# Substitutions in a minibinder against nucleoside 2-deoxyribosyltransferase

Target, a bacterial nucleoside 2-deoxyribosyltransferase: MRYVEAPDEFTGFGGVCLFLAGGISDCPDWQRIVTAALEDLDITVFNPRRATFPLHDPTAEAAQVGWEYRHLRRADLLVFWFPDSPSHQPIALYELGMAAAQDVDLVVGADLGYVRRTNMLAQLDHARPGLHVHSTLAATTEACRSAIQAIRDAR

Starting minibinder, 67 residues: SRELAEERMQIFINAYNEFMSASQGKVRSYEESGELGAAAALQNFADAVEENFEKVLPELEEGVANA

In silico complex, binder last:
Amino acid sequence: MRYVEAPDEFTGFGGVCLFLAGGISDCPDWQRIVTAALEDLDITVFNPRRATFPLHDPTAEAAQVGWEYRHLRRADLLVFWFPDSPSHQPIALYELGMAAAQDVDLVVGADLGYVRRTNMLAQLDHARPGLHVHSTLAATTEACRSAIQAIRDAR
Amino acid sequence: SRELAEERMQIFINAYNEFMSASQGKVRSYEESGELGAAAALQNFADAVEENFEKVLPELEEGVANA
Repeated sequence: MRYVEAPDEFTGFGGVCLFLAGGISDCPDWQRIVTAALEDLDITVFNPRRATFPLHDPTAEAAQVGWEYRHLRRADLLVFWFPDSPSHQPIALYELGMAAAQDVDLVVGADLGYVRRTNMLAQLDHARPGLHVHSTLAATTEACRSAIQAIRDAR
Repeated sequence: SRELAEERMQIFINAYNEFMSASQGKVRSYEESGELGAAAALQNFADAVEENFEKVLPELEEGVANA
């Protein structure tokens, strides 16, 4: 596995590229759990969740949005996970809307307690008819493994 | 299909509008609590998302027109 964390740019050949989209603010570090569970795979992982963010840099937010846009478009597969957190994750929902509007491969999961789950499912039913939304991180991660294998087999 | 492309574009527009509404509400909340640094950071982030939306939306509109 190759691990690329914001703000680092991916500059190599990397096999299947997986973007870890979804909840960050006030969320468990599910990105670490998924990364560890897929460590055996010859893939590249893009993680937008930074260990440190330069809070006093007024250009950092624009740079972050730009980094996410470039790596979302480079990824072969996007995984979205929405934990049961006190925040409804508005940036992750924006990114899901953007991705669902395109033809990129998606794996989507949301905890049964996620406050926007019902609304999210209703909208995805229109944009991506037949897309299954998983209810656990474990099932979401297993779906990622299966989707990665399908992408490899199509190459 | 053109219908699918139109629904996808509307989902994206809805997601943007919900993000902006939530962000504006949170900026006001930070300002009212005196967390002016957090308010400014969130405003900068919302501005960057707006710029991204203005870049992506025309691509989807062209997709609908060509569908």

The site is mostly helical. Target residues Val65, Pro90, Ile91, Tyr94, Met98 and Ala101 form a largely hydrophobic surface, bordered by the charged Glu61, Arg73, Asp103 and Arg116. The binder lays two helices across it. Helix 1 runs from target His126 and Ala127 toward Pro90, and helix 2 returns from target Glu61, past Tyr69, to Ala101.

All structures and effects on binding described here come from computation, and none has been measured. Each mutant is built on the best design so far and compared with it.

## Contacts near target Ala127 and Val65

The binder with p.Leu4Ala is predicted to underperform the starting design by a wide margin. Leu4, near the beginning of helix 1, only grazes target His126 and Ala127, yet the alanine mutant cannot be placed reliably on the target. Such light contact does not explain so large a loss, though the leucine may shield the edge of the interface or support the binder's own fold.

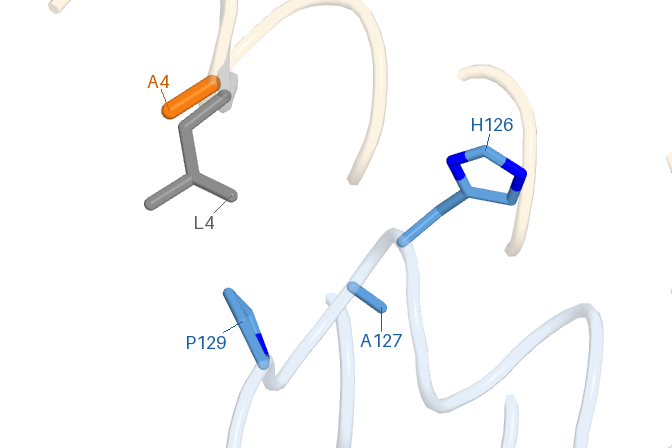
Close-up of p.Leu4Ala, with the old side chain in gray, the new one in orange, and target His126, Ala127 and Pro129 in blue. Only one of the repeated predictions is pictured each time, with dashes for its possible hydrogen bonds; a bond that most other predictions lack is treated as absent in the text.

Entry for the p.Ala48Gly mutant. Predicted verdict: severely impaired binder. Ala48, in helix 2, rests its methyl group against target Ala62 and Val65, and with glycine no dependable complex emerges. Glycine removes that methyl and makes the backbone more flexible, so the cost probably falls on both packing and helix stability.

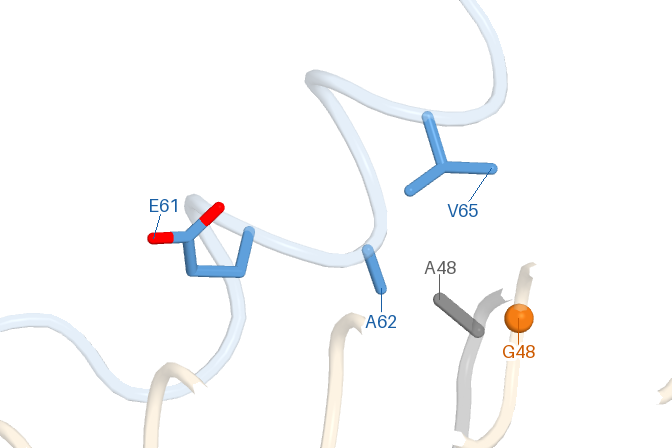
The p.Ala48Gly substitution beside target Glu61, Ala62 and Val65.

## Along target Gln123, Ala101 and Tyr94

The predicted affinity of the p.Glu18Gln mutant, set against the starting design, comes out ahead. Either side chain at this helix 1 position only brushes target Arg116 and Gln123. Glutamine keeps the shape of glutamate while dropping its negative charge, which may make partial burial less costly, but the contacts themselves show no reason for the gain. The substitution is carried forward.

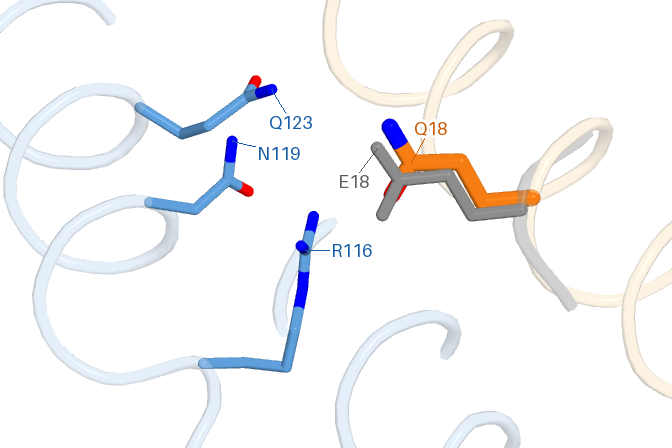
The p.Glu18Gln substitution with target Arg116, Asn119 and Gln123.

For the p.Leu60Glu mutant, the computed binding affinity declines steeply. Leu60, late in helix 2, lies against target Ala101, while the glutamate version finds no convincing binding arrangement. An alanine methyl suits a hydrophobic partner and offers a carboxylate nothing in exchange for lost water, a likely source of the penalty.

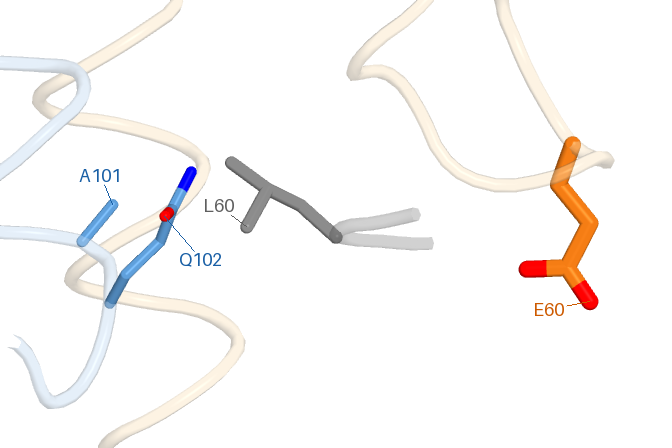
The p.Leu60Glu mutant laid onto the earlier design's pose, with target Ala101 and Gln102.

Placed together in the best design so far, p.Glu7Arg and p.Asn52Val shift predicted binding very unfavorably. Beforehand, Glu7 in helix 1 skims target His126, and Asn52 in helix 2 hydrogen-bonds to target Tyr94. Afterward the binder's placement is uncertain. A valine side chain cannot make that hydrogen bond, which is a plausible cause, but this mutant does not separate the two substitutions.

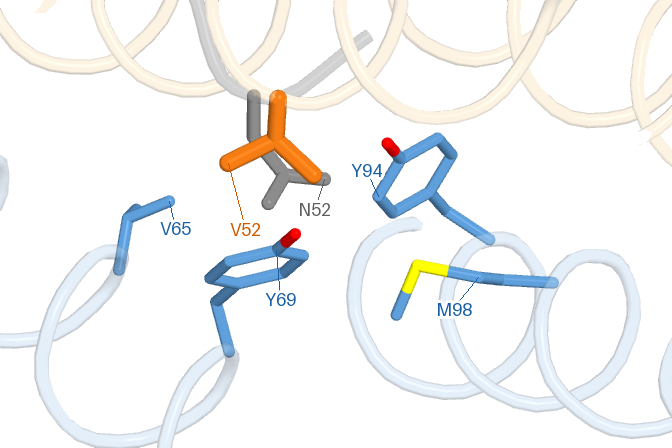
The p.Asn52Val substitution among target Val65, Tyr69, Tyr94 and Met98.

## From the target's Pro58 loop to its Asp103 loop

Carrying p.Leu42Glu, the modelled complex appears more stable than that of the best design so far. Neither leucine nor glutamate at this helix 2 position keeps a consistent contact with the target, but the neighboring binder residue Ala41 now settles against target Pro58. The benefit may be indirect, with a more water-compatible side chain altering how this end of the helix sits. Glu42 is kept alongside Gln18.

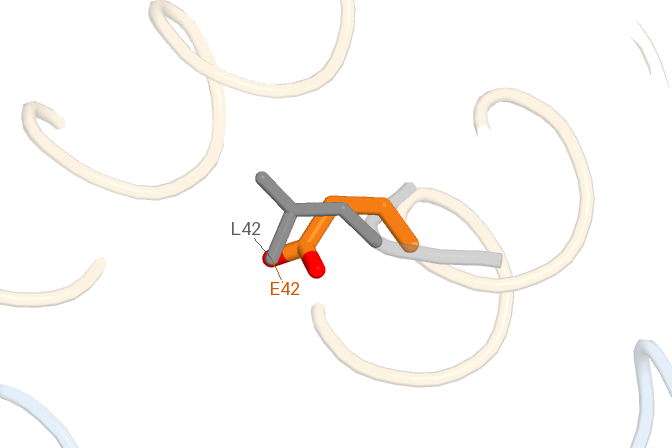
Close-up of p.Leu42Glu, with no target residue near enough to be drawn.

The binder with p.Arg8Glu is expected to fall far short of the best design so far. Arg8, in helix 1, forms a salt bridge with target Asp103, hydrogen-bonds to the backbone of target Ala127, and leans on target Ala101 and Ala127. With glutamate, no well-defined complex is found. Reversing the charge presumably turns attraction to Asp103 into repulsion, and the nearby positive charge of target Arg128 does not appear to compensate.

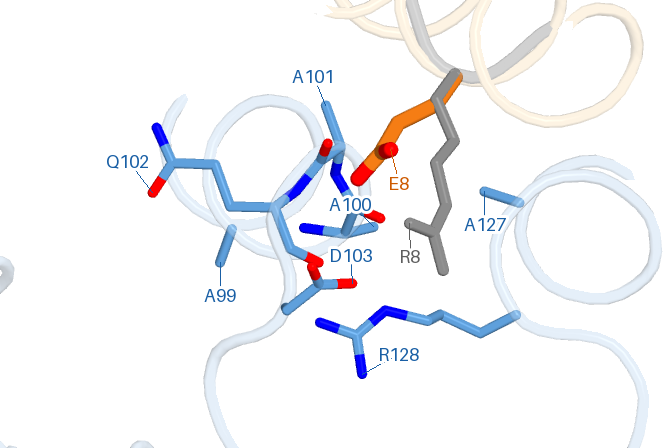
The p.Arg8Glu mutant overlaid on the earlier design's pose, with target Ala99, Ala100, Ala101, Gln102, Asp103, Ala127 and Arg128.

Entry for the p.Phe53Ile mutant. Computed verdict: greatly impaired binder. Phe53, in helix 2, presses against target Tyr94 and also hydrogen-bonds to it through the binder backbone. The isoleucine mutant has no trustworthy bound position. Isoleucine is still hydrophobic, but it is shorter and branches next to the backbone, so the reach and flat shape of the ring seem to matter.

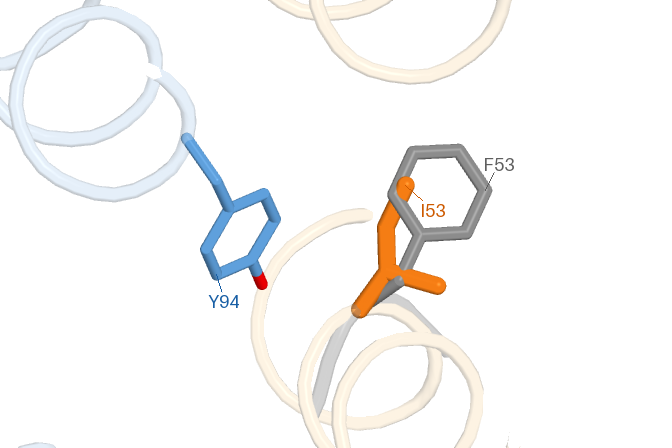
The p.Phe53Ile substitution next to target Tyr94.

The modelled affinity of the p.Gly63Lys mutant, set against the best design so far, comes out about even. Gly63, near the end of helix 2, has no lasting contact with the target, whereas lysine reaches target Asp103 and forms a salt bridge. An exposed ion pair may only just repay the cost of ordering a long side chain and displacing water. Gly63 stays.

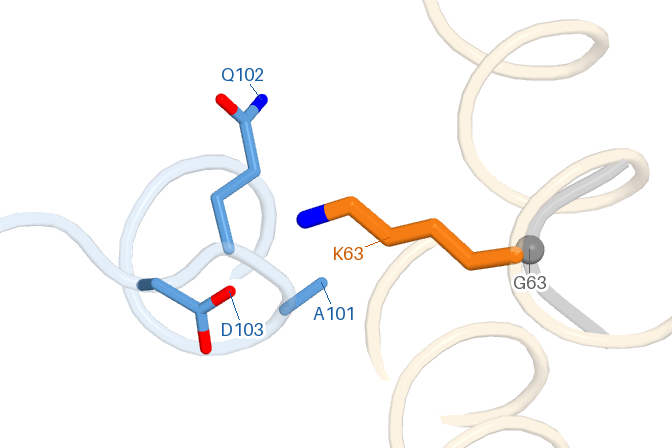
The p.Gly63Lys substitution with target Ala101, Gln102 and Asp103.

## The hydrophobic surface and its borders

For the mutant combining p.Leu4His and p.Val49Ala, the predicted affinity declines sharply. Binder Leu4 lightly touches target His126 and Ala127, and Val49 in helix 2 sits against target Tyr94. Once both are replaced, the binder has no clear placement. Alanine could leave a gap beside the tyrosine, and histidine adds polarity at a position already sensitive to losing leucine, so either or both may be responsible.

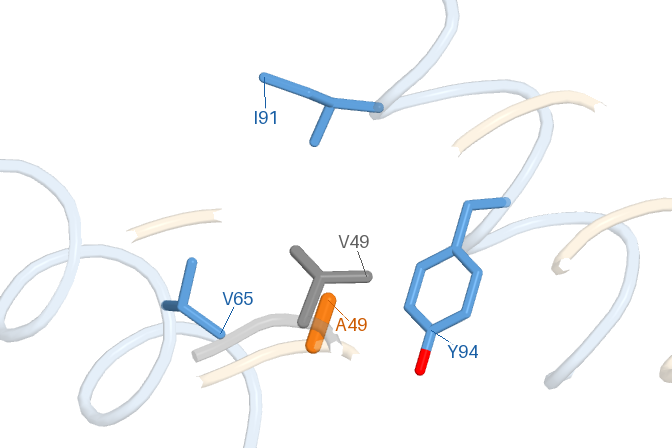
The p.Val49Ala substitution facing target Val65, Ile91 and Tyr94.

When placed in the best design so far, p.Arg8Val gives a large unfavorable shift in computed binding. Valine can supply neither the arginine's salt bridge to target Asp103 nor its hydrogen bond to the target Ala127 backbone, and no reliable complex results. Since a neutral replacement fares poorly just as an acidic one does, loss of the arginine's own interactions is a better common explanation than repulsion alone.

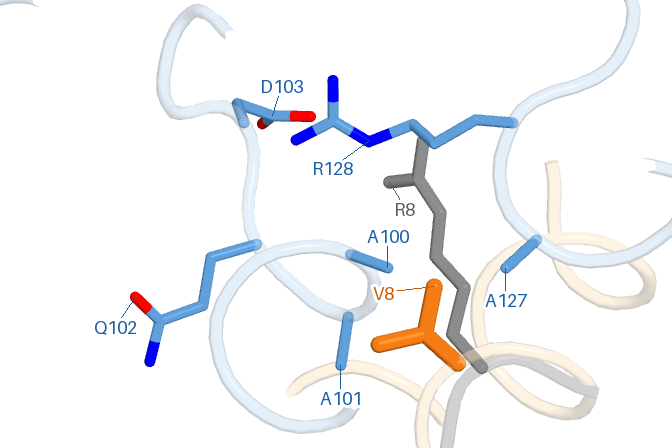
The p.Arg8Val mutant superimposed on the earlier design's pose, with target Ala100, Ala101, Gln102, Asp103, Ala127 and Arg128.

Carrying p.Ala41Ile and p.Val56Leu, both in helix 2, the predicted complex appears much less stable than that of the best design so far. Ile41 still meets target Pro58, as alanine does. Leu56 retains the valine's contact with target Met98 but gives up target Tyr69.

Elsewhere, binder Phe12 leaves target Gly97, and the hydrogen bonds from binder Asn44 to the target Pro58 backbone and from binder Asn52 to target Tyr94 disappear. These scattered losses suggest that added bulk displaces the binder, though neither substitution can be singled out.

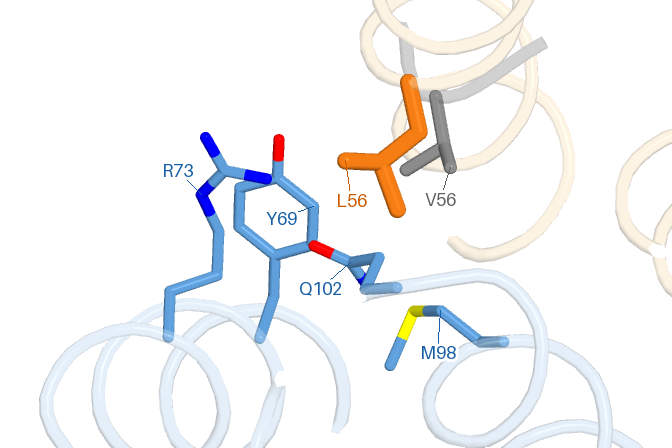
The p.Val56Leu substitution among target Tyr69, Arg73, Met98 and Gln102.

The binder with p.Asn44Ala is predicted to roughly match the best design so far. Asn44, in helix 2, hydrogen-bonds to the backbone of target Pro58, while alanine makes only glancing contact with target Pro58 and Ala62. The bond may be worth little at this edge, or alanine's preference for helices may offset its loss. Asn44 is retained.

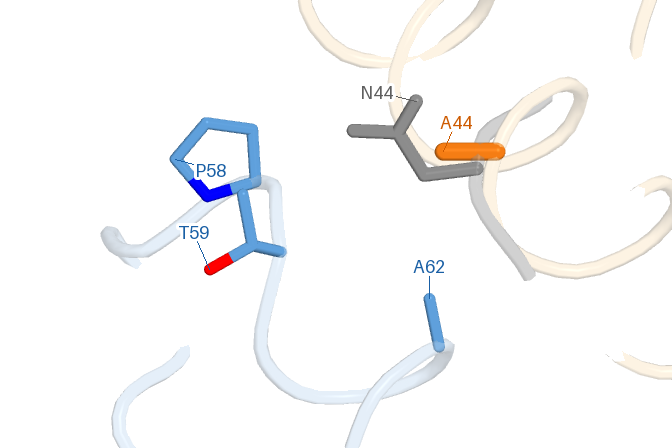
The p.Asn44Ala substitution near target Pro58, Thr59 and Ala62.

## The rim at target His126, Arg116 and Arg73

Entry for the mutant with p.Glu7Arg and p.Ile11Val, both in helix 1. Predicted verdict: improved binder. Where Glu7 hardly reaches target His126, Arg7 lies against it and hydrogen-bonds to its backbone. Val11 keeps the isoleucine's contacts with target Gln123 and Ala127 but no longer touches His126, and binder Asn14 gains a hydrogen bond to target Gln123.

The smaller valine may make room for the arginine, although the credit belongs to the pair, and both are carried forward. Because Arg7 is accommodated here, p.Asn52Val becomes the likelier cause of the earlier loss in the mutant they share.

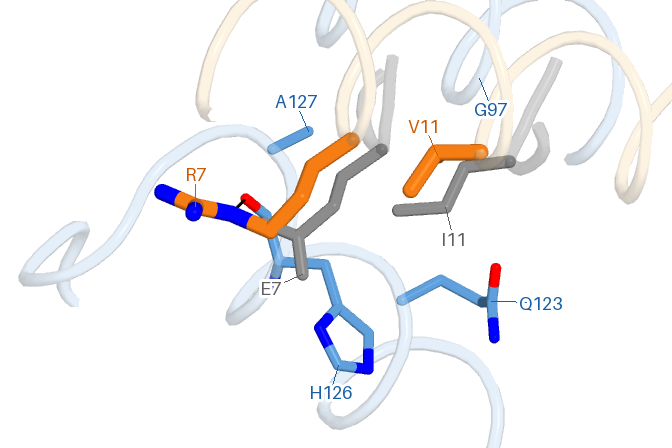
The p.Ile11Val and p.Glu7Arg substitutions with target Gly97, Gln123, His126 and Ala127.

The computed affinity of the p.Gln18Trp mutant comes out about level with the best design so far. Binder Gln18 now just skirts target Arg116 and Asn119, whereas tryptophan spreads over target His88, Pro90, Leu93 and Arg116. Meanwhile, binder Val49 loses its contact with target Val65. The ring's new packing may be offset by a looser fit along helix 2, and Gln18 stays.

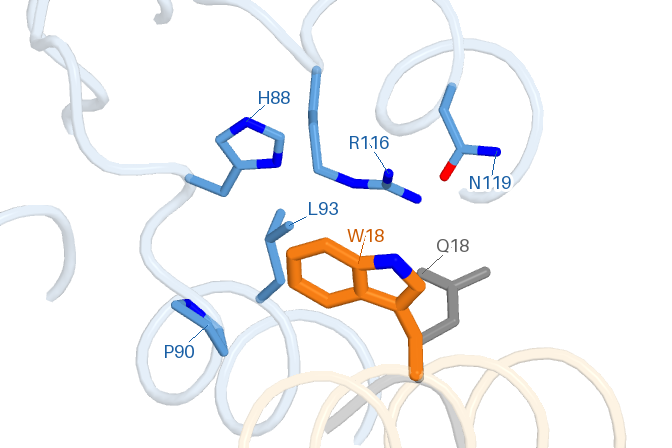
The p.Gln18Trp substitution with target His88, Pro90, Leu93, Arg116 and Asn119.

For the p.Glu59Phe mutant, the expected affinity holds about steady. Glu59, in helix 2, forms a salt bridge with target Arg73, and phenylalanine gives this up without finding a regular partner on the target. The ion pair therefore seems to contribute little overall, perhaps because water competes for both charges. The substitution is not kept.

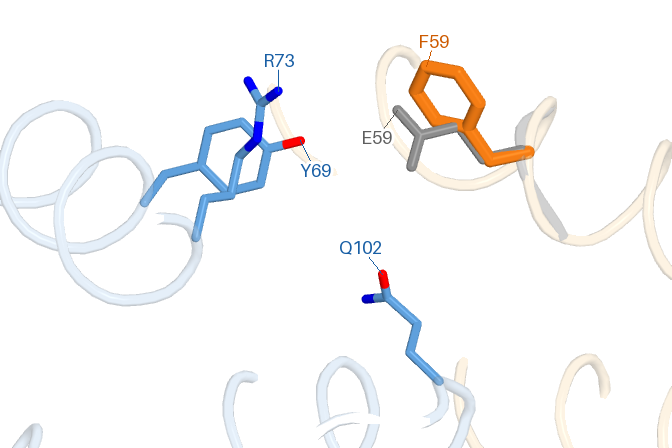
The p.Glu59Phe substitution beside target Tyr69, Arg73 and Gln102.

Introduced into the best design so far, p.Glu59Gln leaves predicted binding about where it was. The neutral amide loses the salt bridge to target Arg73 and only faintly contacts target Tyr69. With both an aromatic and a polar replacement tolerated, binder position 59 appears to need no negative charge. Glu59 remains.

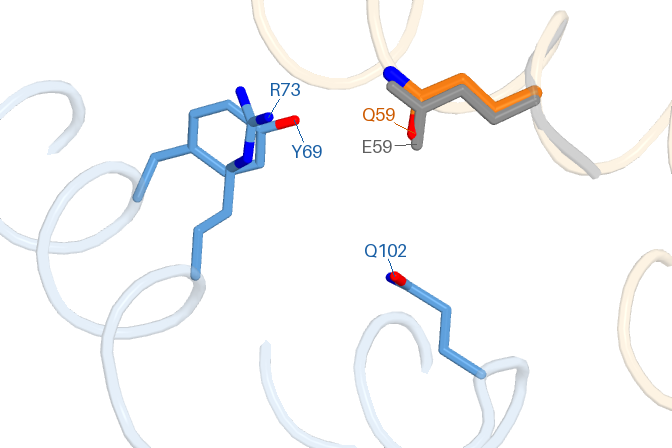
The p.Glu59Gln substitution beside target Tyr69, Arg73 and Gln102.

## The whole interface

The best design overall: SRELAERRMQVFINAYNQFMSASQGKVRSYEESGELGAAAAEQNFADAVEENFEKVLPELEEGVANA

It carries p.Glu7Arg, p.Ile11Val, p.Glu18Gln and p.Leu42Glu. Its predicted binding ranks far above that of the starting design, and its interface is modelled with confidence, even though binder Glu42 now lies near the like-charged target Glu61.

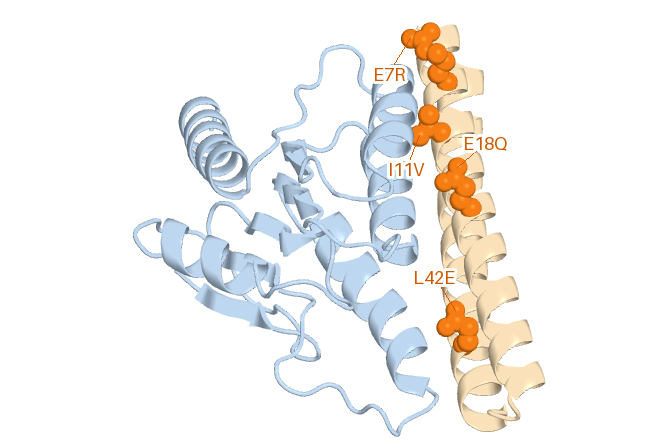
The whole final complex, with the target in pale blue, the binder in pale orange, and the side chains that differ from the start as orange spheres.

The predictions favor a closely fitted hydrophobic face on helix 2: a small alanine at position 48 against target Ala62 and Val65, an aromatic ring at 53 against target Tyr94, and leucine at 60 against target Ala101. Binder Ala41, Val49, Val56 and the hydrogen-bonding Asn52 also look worth preserving, although that evidence comes only from paired substitutions. Binder Phe12, Tyr16, Phe19 and Phe45 complete the packing around target Ile91 and Tyr94, but no mutant tests them.

On helix 1, the predictions favor leucine at position 4 and arginine at 8, where it links target Asp103 and the Ala127 backbone. They also favor binder Arg7 together with Val11 near target His126, and neutral glutamine over glutamate at 18. Away from direct packing, glutamate is preferred to leucine at position 42 of helix 2.

The changes to avoid are trimming fitted side chains, putting a carboxylate against target Ala101, replacing binder Arg8, and enlarging binder positions 41 and 56 together. Binder positions 44, 59 and 63 look more forgiving, since gaining or losing a polar contact there leaves predicted binding about the same.